# Shaping a nanobody against a Streptomyces DUF4352 protein

A lysine projected from a strand of the target, a DUF4352 domain-containing protein from Streptomyces, offering a binder both a charged tip and a long hydrocarbon stem. The site around it consisted of neighboring strands and their flanking loops, and the binder was a 113-residue nanobody. Binding was never measured, and all structures and effects described here came from computational prediction.

Target sequence: MASSPPPAADVAAFGRTQRYDDGVEVTVSAPVAFTPSAAAAGHTAGNKAVTLQVTVRNGGGERLELAVVQVRARDGEGREASRVFDAEPDLGTGLSGTLLPGRKAVAAYGFDVPPTTDALLDVEVQIGFERPALFWSGTVE

Starting nanobody: QVQLVESGGGLVQPGRSLRLSCAASGYTISLLIMAWYRQAPGKQRELVASIYLDGDTDYADSVKGRFTISRDNGKNTVYLQMNSLKPEDTAVYYCNVIRGGYWGQGTQVTVSS

Backbone model:
């Protein structure tokens, strides 16, 4: 009976911080619903628009280029949610610039989630192609 | 429905203090980065203070050392303690999720002799 798979150690509840071996830390806040403005891009009527914040703290010794941070979301049926861009809330391109050692940065990301029965959202953060992806999962409130 | 209700503003003399409150419903503030913003007449809304999930805080240079953001997760409420108020602190103050899009009515702070 030792063949039982271990729990999924890399999937965190929203609000939890995950840390790479090089000291870079990532936190994804709980997704919250919002009403996109008339000028928003990427929202389809009938979907639930949500926003969440991604914080990256550079606990390593090297500069970190934030433009390589990719944030993706999937619903409980595995469908990728499209990005929502809006000026109010400030939902632009996300994290950018160079993050010096010891510093942190935060950006908000918008997603357009098709209606589902379970209200689950999985969020993936990928920092460049050499670091493994980090995952958060939970319900959208 | 998400609601943010700011209170505690008023008219005060320079050098005095005020404590603002932001009662949140529809948000669980312990899972969010919360912030205070302000908007003076004819100016853009600016970030004043933020509080991260781990309790770390950031402040605009113009208020550092005078203002303190805090929260009570049990009351789902965010606070801004404003000491040594100056006329340039006059503004409508708003709370929000940092970089968020839902705005309450705000609370007016007027610092005048």
């Amino acid at each position: 009976m030792a063949s039982s798979p271990p729990p999924a150690a890399d999937v965190a509840a929203f609000g939890r911080t995950q840390r790479y071996d090089d000291g870079v830390e990532v936190t994804v806040s709980a997704p919250v619903a919002f009403t996109p403005s008339a000028a928003a891009a990427g929202h389809t009527a009938g979907n639930k628009a949500v926003t969440l914040q991604v914080t990256v703290r550079n606990g390593g010794g090297e500069r970190l280029e934030l433009a390589v941070v990719q944030v993706r979301a999937r619903d409980g049926e595995g469908r990728e949610a499209s990005r929502v861009f809006d000026a109010e809330p400030d939902l632009g391109t996300g994290l950018s610039g160079t993050l010096l050692p010891g510093r942190k940065a935060v950006a908000a990301y918008g997603f357009d989630v098709p209606p589902t029965t379970d209200a689950l959202l999985d969020v993936e953060v990928q920092i460049g192609f050499e670091r493994p992806a980090l995952f958060w999962s939970g319900t959208v409130e | 429905q998400v609601q943010l209700v700011e209170s505690g503003g008023g008219l005060v003399q320079p050098g005095r203090s005020l404590r603002l409150s932001c009662a949140a419903s529809g948000y669980t503030i312990s899972l969010l980065i919360m912030a205070w913003y302000r908007q003076a007449p004819g100016k853009q809304r600016e970030l004043v203070a933020s509080i991260y999930l781990d309790g770390d805080t950031d402040y605009a240079d113009s208020v550092k050392g005078r203002f303190t953001i805090s929260r009570d997760n049990g009351k789902n409420t965010v606070y801004l303690q404003m000491n040594s108020l100056k006329p340039e602190d006059t503004a409508v103050y708003y709370c929000n999720v940092i970089r968020g899009g839902y705005w309450g009515q705000g609370t007016q702070v007027t610092v005048s002799s």

Residues are numbered sequentially along each chain, without an antibody numbering scheme. In the starting model, the nanobody's first binding loop, CDR1, lay against target Ala30, Val32 and Gln53. CDR2 met the lysine, Lys104, along with Thr55, Arg57 and Val106, while CDR3 reached target Gln53, Val106 and Asp90. Each variant was made from the best design so far and compared with it.

## CDR2 and the neighboring CDR1 loop

The D56Q mutation replaced binder Asp56, which formed salt bridges with target Arg57 and Lys104. Predicted affinity was compromised. The variant could not be placed reliably on the target, so its contacts were unknown. Glutamine can form hydrogen bonds but carries no charge, and the loss of attraction to these basic residues was a plausible cause.

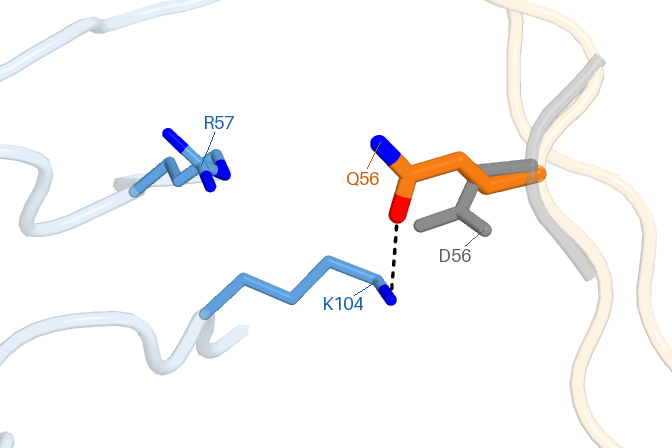
D56Q beside target Arg57 and Lys104, with the old side chain in gray, the new one in orange and target residues in blue. The close-ups each come from a single predicted structure, whose polar contacts are dashed; the text counts only contacts that most of the models share.

D54F put phenylalanine in place of binder Asp54, another salt-bridge partner of target Arg57. The bottom line was much poorer predicted binding. No dependable arrangement of the complex emerged. Removing the charge, or forcing a bulky ring into a polar spot, could each have been responsible.

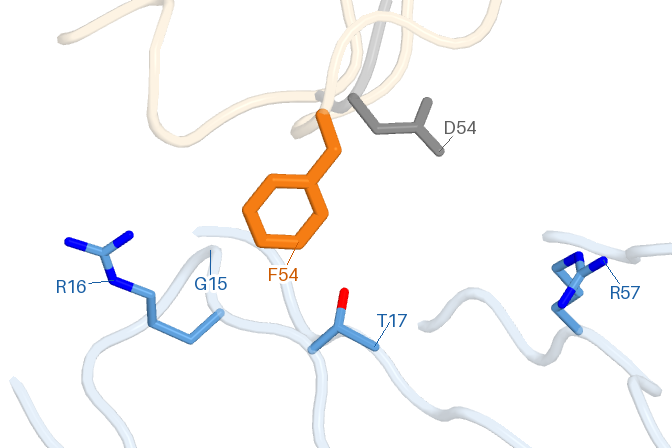
D54F with target Gly15, Arg16, Thr17 and Arg57.

In CDR1, L31Y enlarged binder Leu31, which rested against target Ala30 and shared a backbone hydrogen bond with it. The mutation was predicted to leave the nanobody far less able to bind. Its position on the target was uncertain, but a rigid ring may have been hard to accommodate where the backbones came so close.

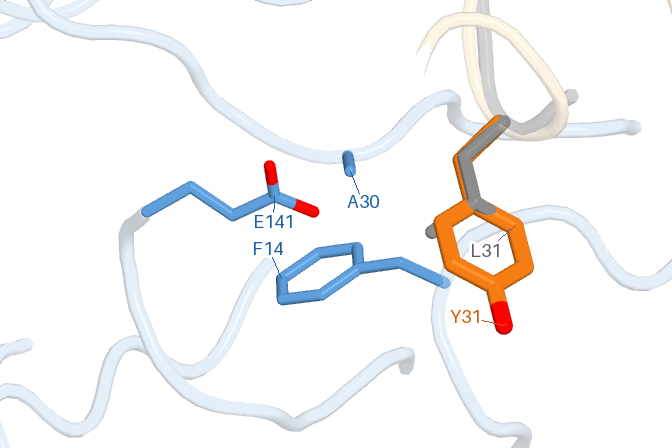
L31Y with target Phe14, Ala30 and Glu141.

Y52Q removed the ring of binder Tyr52, which lay across target Thr55, Lys104 and Val106. In modelled binding, this variant underperformed the best design so far. The model offered no trustworthy contacts, although a flexible, polar glutamine would probably cover those residues less well than a flat ring.

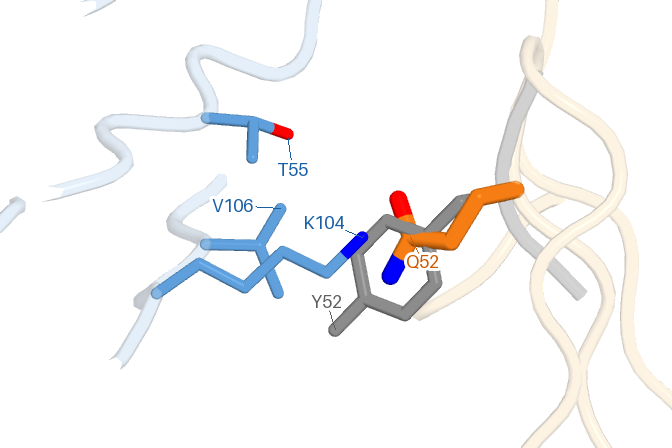
Y52Q with target Thr55, Lys104 and Val106.

L31M exchanged the branched binder leucine against target Ala30 for an unbranched methionine. The computed outcome for engagement of the target was a loss, and the starting design remained in place. The geometry of the complex was again unresolved. Since both residues are hydrophobic, the result suggested that shape mattered here.

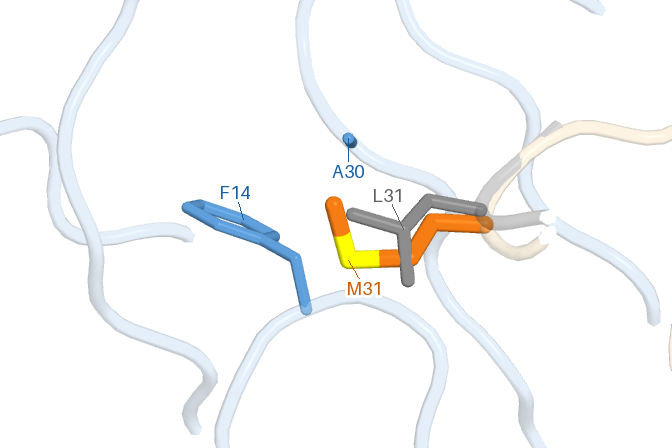
L31M with target Phe14 and Ala30.

## CDR3 and the Asp90 loop

R99F substituted phenylalanine for binder Arg99, which formed a salt bridge with target Asp90. With this mutation introduced, binding was predicted to improve greatly, and the variant became the best design so far. Phe99 made a backbone-to-backbone hydrogen bond with Asp90 and settled against target Val106, Ala107 and Ala108. Covering this nonpolar stretch of strand was probably worth more than the ion pair, whose benefit at a protein surface is often offset by competition from water.

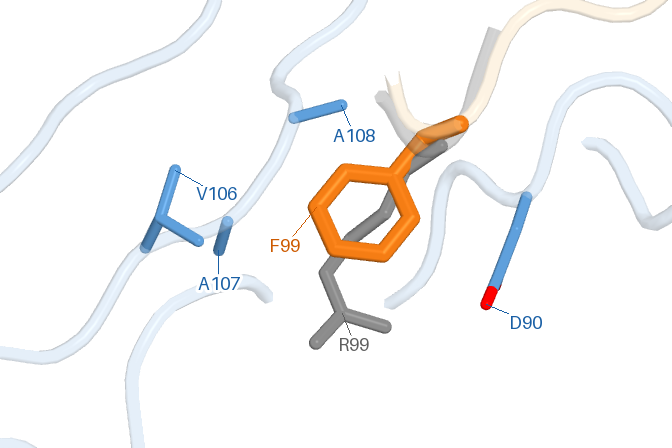
R99F with target Asp90, Val106, Ala107 and Ala108.

## The strand surface beneath CDR2

With R99F carried forward, Y52W placed a larger ring where binder Tyr52 covered target Thr55, Lys104 and Val106. Predicted affinity fell. Trp52 touched the same residues, and binder Ile33 gained contacts with target Gln53 and Val106, but the salt bridge from binder Asp58 to Lys104 disappeared. The larger ring may have disturbed the charged contacts beside it.

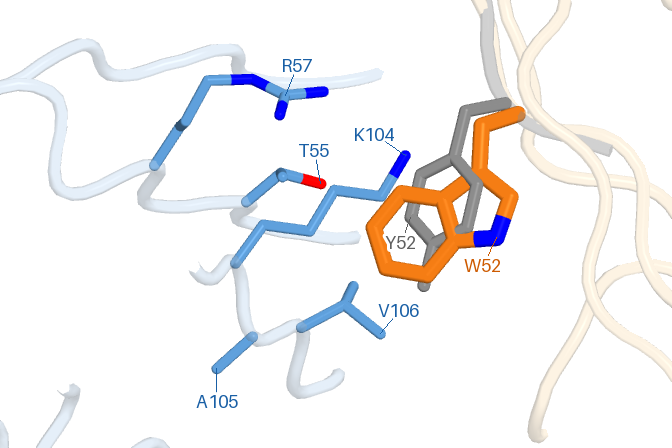
Y52W with target Thr55, Arg57, Lys104, Ala105 and Val106.

Y52A cut the same tyrosine back to a methyl group. The net result was far poorer modelled binding. Ala52 only grazed target Lys104, and although binder Ile33 gained contact with target Val106, binder Asp54 and Asp58 lost their respective salt bridges to Arg57 and Lys104. The ring therefore seemed to supply packing and perhaps also to steady neighboring ion pairs.

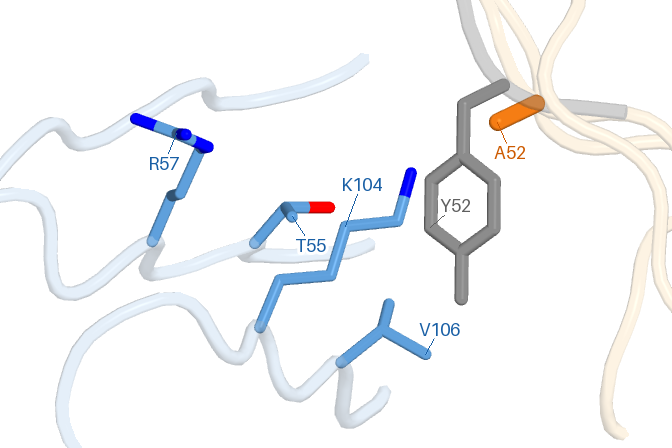
Y52A with target Thr55, Arg57, Lys104 and Val106.

## The margins of CDR3 and CDR1

V97I added a carbon to binder Val97, which lightly brushed target Gln53. The mutation was expected to leave the nanobody better able to bind, making R99F+V97I the best design so far. Ile97 came within reach of target Val32, Thr51 and Gln53, though only marginally. It may have filled a small gap or supported the loop, but such faint contacts did not settle the reason.

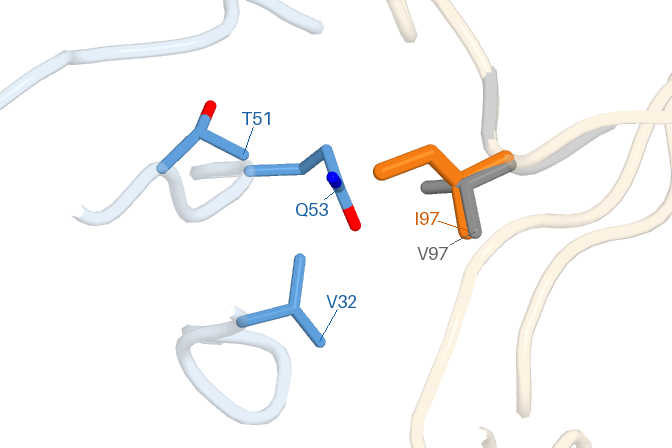
V97I with target Val32, Thr51 and Gln53.

I29V shortened binder Ile29, a CDR1 residue with no persistent contact to the target. The variant's predicted binding paralleled that of the best design so far, and the mutation was not kept. Val29 also stayed clear of the target, so the missing carbon apparently mattered little.

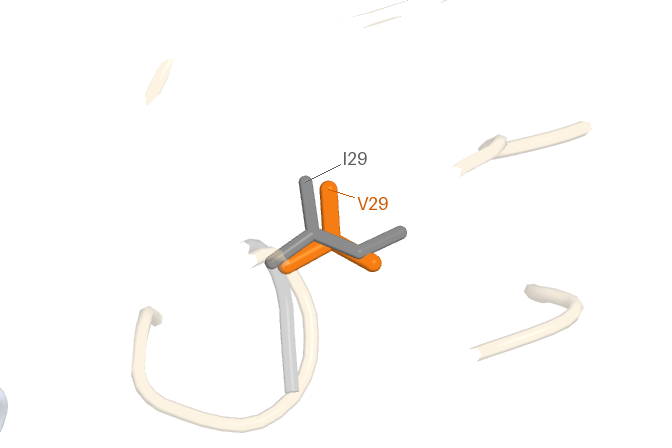
I29V, with no target residue near enough to be drawn.

## CDR2 around Arg57 and Lys104

D56L replaced the binder aspartate that bridged target Arg57 and Lys104 with a nonpolar residue of similar shape. For engagement of the target, the predicted outcome was a loss. Leu56 made only glancing contact with Arg57. Together with D56Q, this pointed to the negative charge as the useful property, since neither a polar nor a hydrophobic neutral residue had matched it.

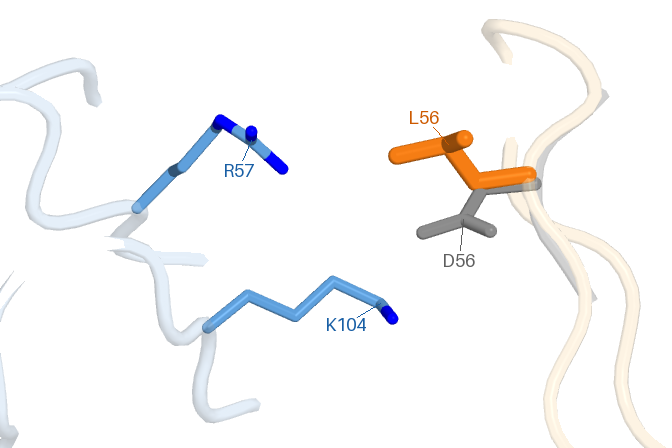
D56L with target Arg57 and Lys104.

Y52I set a branched aliphatic side chain where binder Tyr52 spanned target Thr55, Lys104 and Val106. When it was introduced, computed binding weakened sharply. Ile52 retained only the packing against Lys104, and a new contact between binder Leu53 and target Ser29 did not compensate. Isoleucine probably lacked the reach and flat face needed to span the strands.

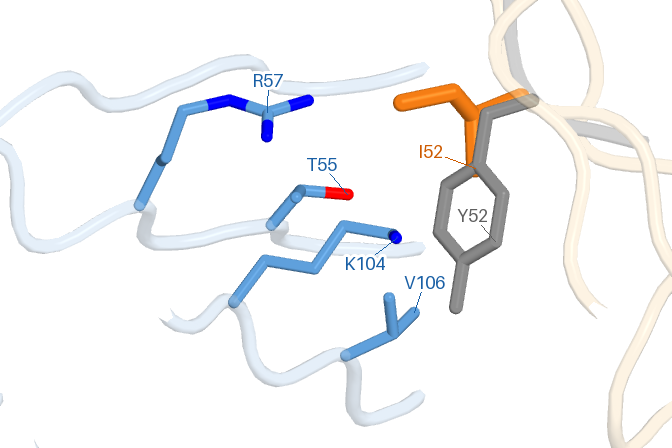
Y52I with target Thr55, Arg57, Lys104 and Val106.

Y52F removed just the hydroxyl group from that tyrosine. Predicted affinity was essentially unaltered, and Tyr52 was retained. Phe52 covered target Thr55, Lys104 and Val106 as tyrosine had, which implied that the six-membered ring did the work and the hydroxyl contributed little.

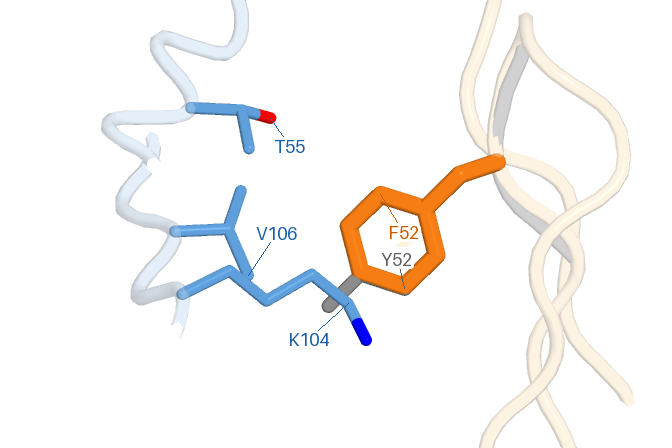
Y52F with target Thr55, Lys104 and Val106.

Y52A then stripped the ring from this patch again, now in a design containing V97I. The bottom line was poorer predicted binding, though the drop was less severe than before. Ala52 scarcely reached target Lys104, and binder Ile33 again picked up target Val106. No neighboring salt bridges were lost this time, which may explain the milder penalty and suggested that the ring's packing mattered in itself.

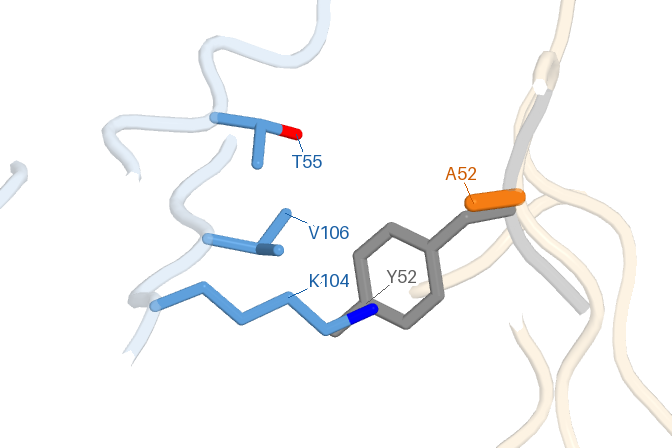
Y52A with target Thr55, Lys104 and Val106.

## CDR1 against Ala30

L31A trimmed binder Leu31, which met target Ala30 through both packing and a backbone hydrogen bond. The variant was predicted to be less able to bind. The hydrogen bond survived and binder Ile97 gained packing against target Val32, but the packing on Ala30 vanished. With tyrosine and methionine also disfavored, the position appeared to suit leucine's particular size and branching.

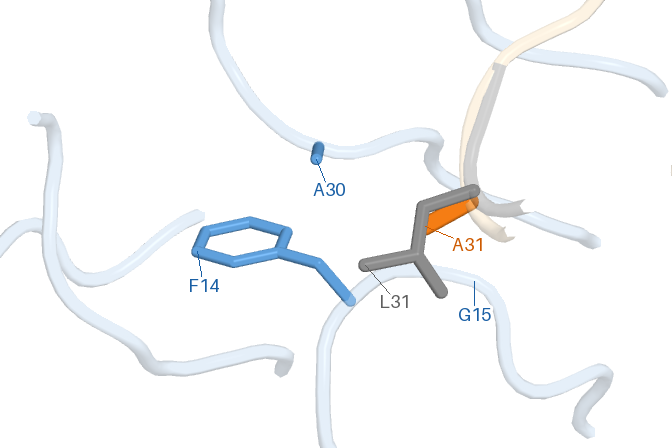
L31A with target Phe14, Gly15 and Ala30.

## CDR3 along the Val106 strand

F99R restored arginine in place of binder Phe99, which lay against target Asp90, Val106, Ala107 and Ala108 and bonded to the Asp90 backbone. In predicted binding, the variant underperformed the best design so far. Arg99 kept the backbone bond and most of the packing, formed a salt bridge with Asp90, and traded packing on Val106 for a hydrogen bond to its backbone. The added polar contacts seemingly did not repay the cost of holding a charged group against a largely nonpolar surface.

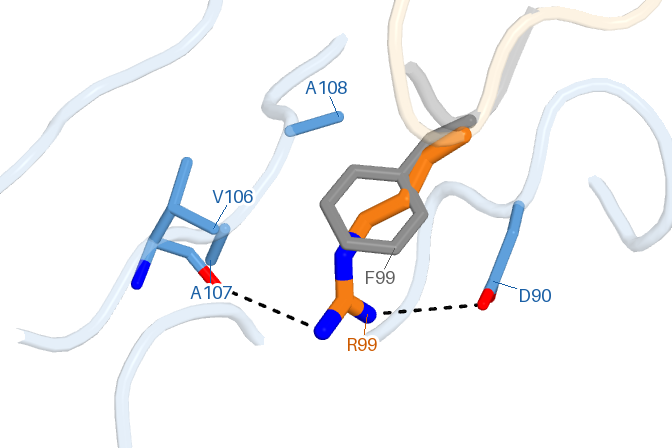
F99R with target Asp90, Val106, Ala107 and Ala108.

F99S replaced the same phenylalanine with a small polar residue. The modelled effect on target engagement was a loss. Ser99 merely skimmed target Thr51, Pro89, Asp90 and Ala108, and the backbone hydrogen bond was gone. A large side chain may have helped to seat the loop, with a nonpolar ring serving best among those tried.

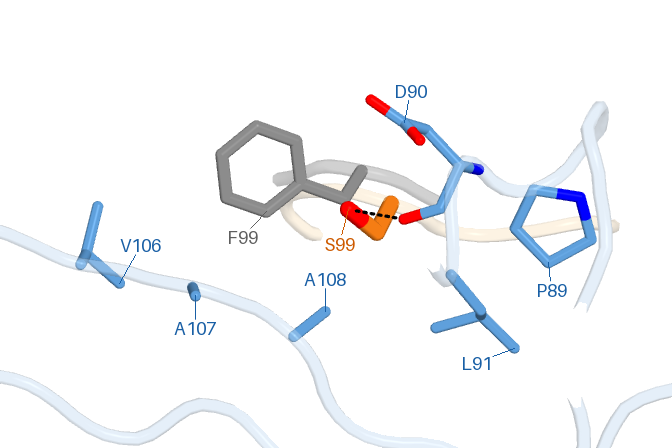
F99S with target Pro89, Asp90, Leu91, Val106, Ala107 and Ala108.

## CDR1 over Gln53

I33Q put an amide in place of binder Ile33, which leaned on target Gln53. With this mutation introduced, binding was predicted to weaken greatly. Gln33 formed hydrogen bonds with target Gln53 and Thr55, binder Leu53 reached target Ser29, and binder Asp54 paired with target Lys104. However, binder Tyr52 lost its packing on Thr55, binder Ile98 its packing on Gln53, and binder Asp58 its salt bridge to Lys104. The new bonds probably did little more than replace bonds to water, while disrupting the fit around them.

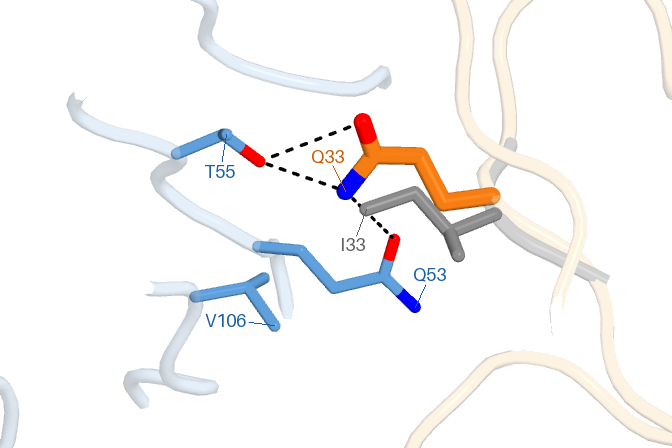
I33Q with target Gln53, Thr55 and Val106.

## The interface as a whole

The best design overall was R99F+V97I. Its predicted binding was far better than that of the starting nanobody, and its interface was modelled with confidence.

Final sequence: QVQLVESGGGLVQPGRSLRLSCAASGYTISLLIMAWYRQAPGKQRELVASIYLDGDTDYADSVKGRFTISRDNGKNTVYLQMNSLKPEDTAVYYCNIIFGGYWGQGTQVTVSS

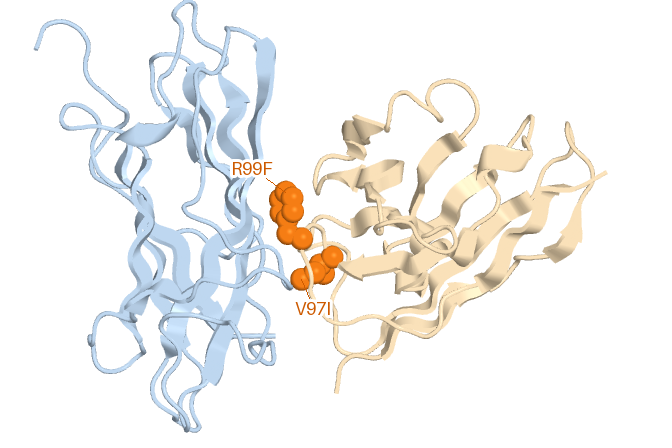
The whole final complex, with the target in pale blue, the binder in pale orange and the side chains changed by R99F+V97I as orange spheres.

For this target, the predictions favored aromatic packing on the strands, bordered by complementary charge. Binder position 99 did best with phenylalanine against target Val106, Ala107 and Ala108, and position 52 with tyrosine or phenylalanine across Thr55, Lys104 and Val106. Aspartates at binder positions 54 and 56 suited the basic patch of Arg57 and Lys104. Branched hydrophobic residues were preferred elsewhere in the binder, with leucine at 31 and isoleucine at 33 and 97, while position 29 tolerated valine. Binder Asp58 also paired with Lys104, and framework Arg45 and Trp103 met target Glu88, but these were never varied.

The predictions argued against neutralizing the aspartates at 54 and 56, enlarging or removing the ring at 52, and reshaping Leu31. They also disfavored trading the nonpolar packing at 33 or 99 for polar side chains, even when those added hydrogen bonds or a salt bridge.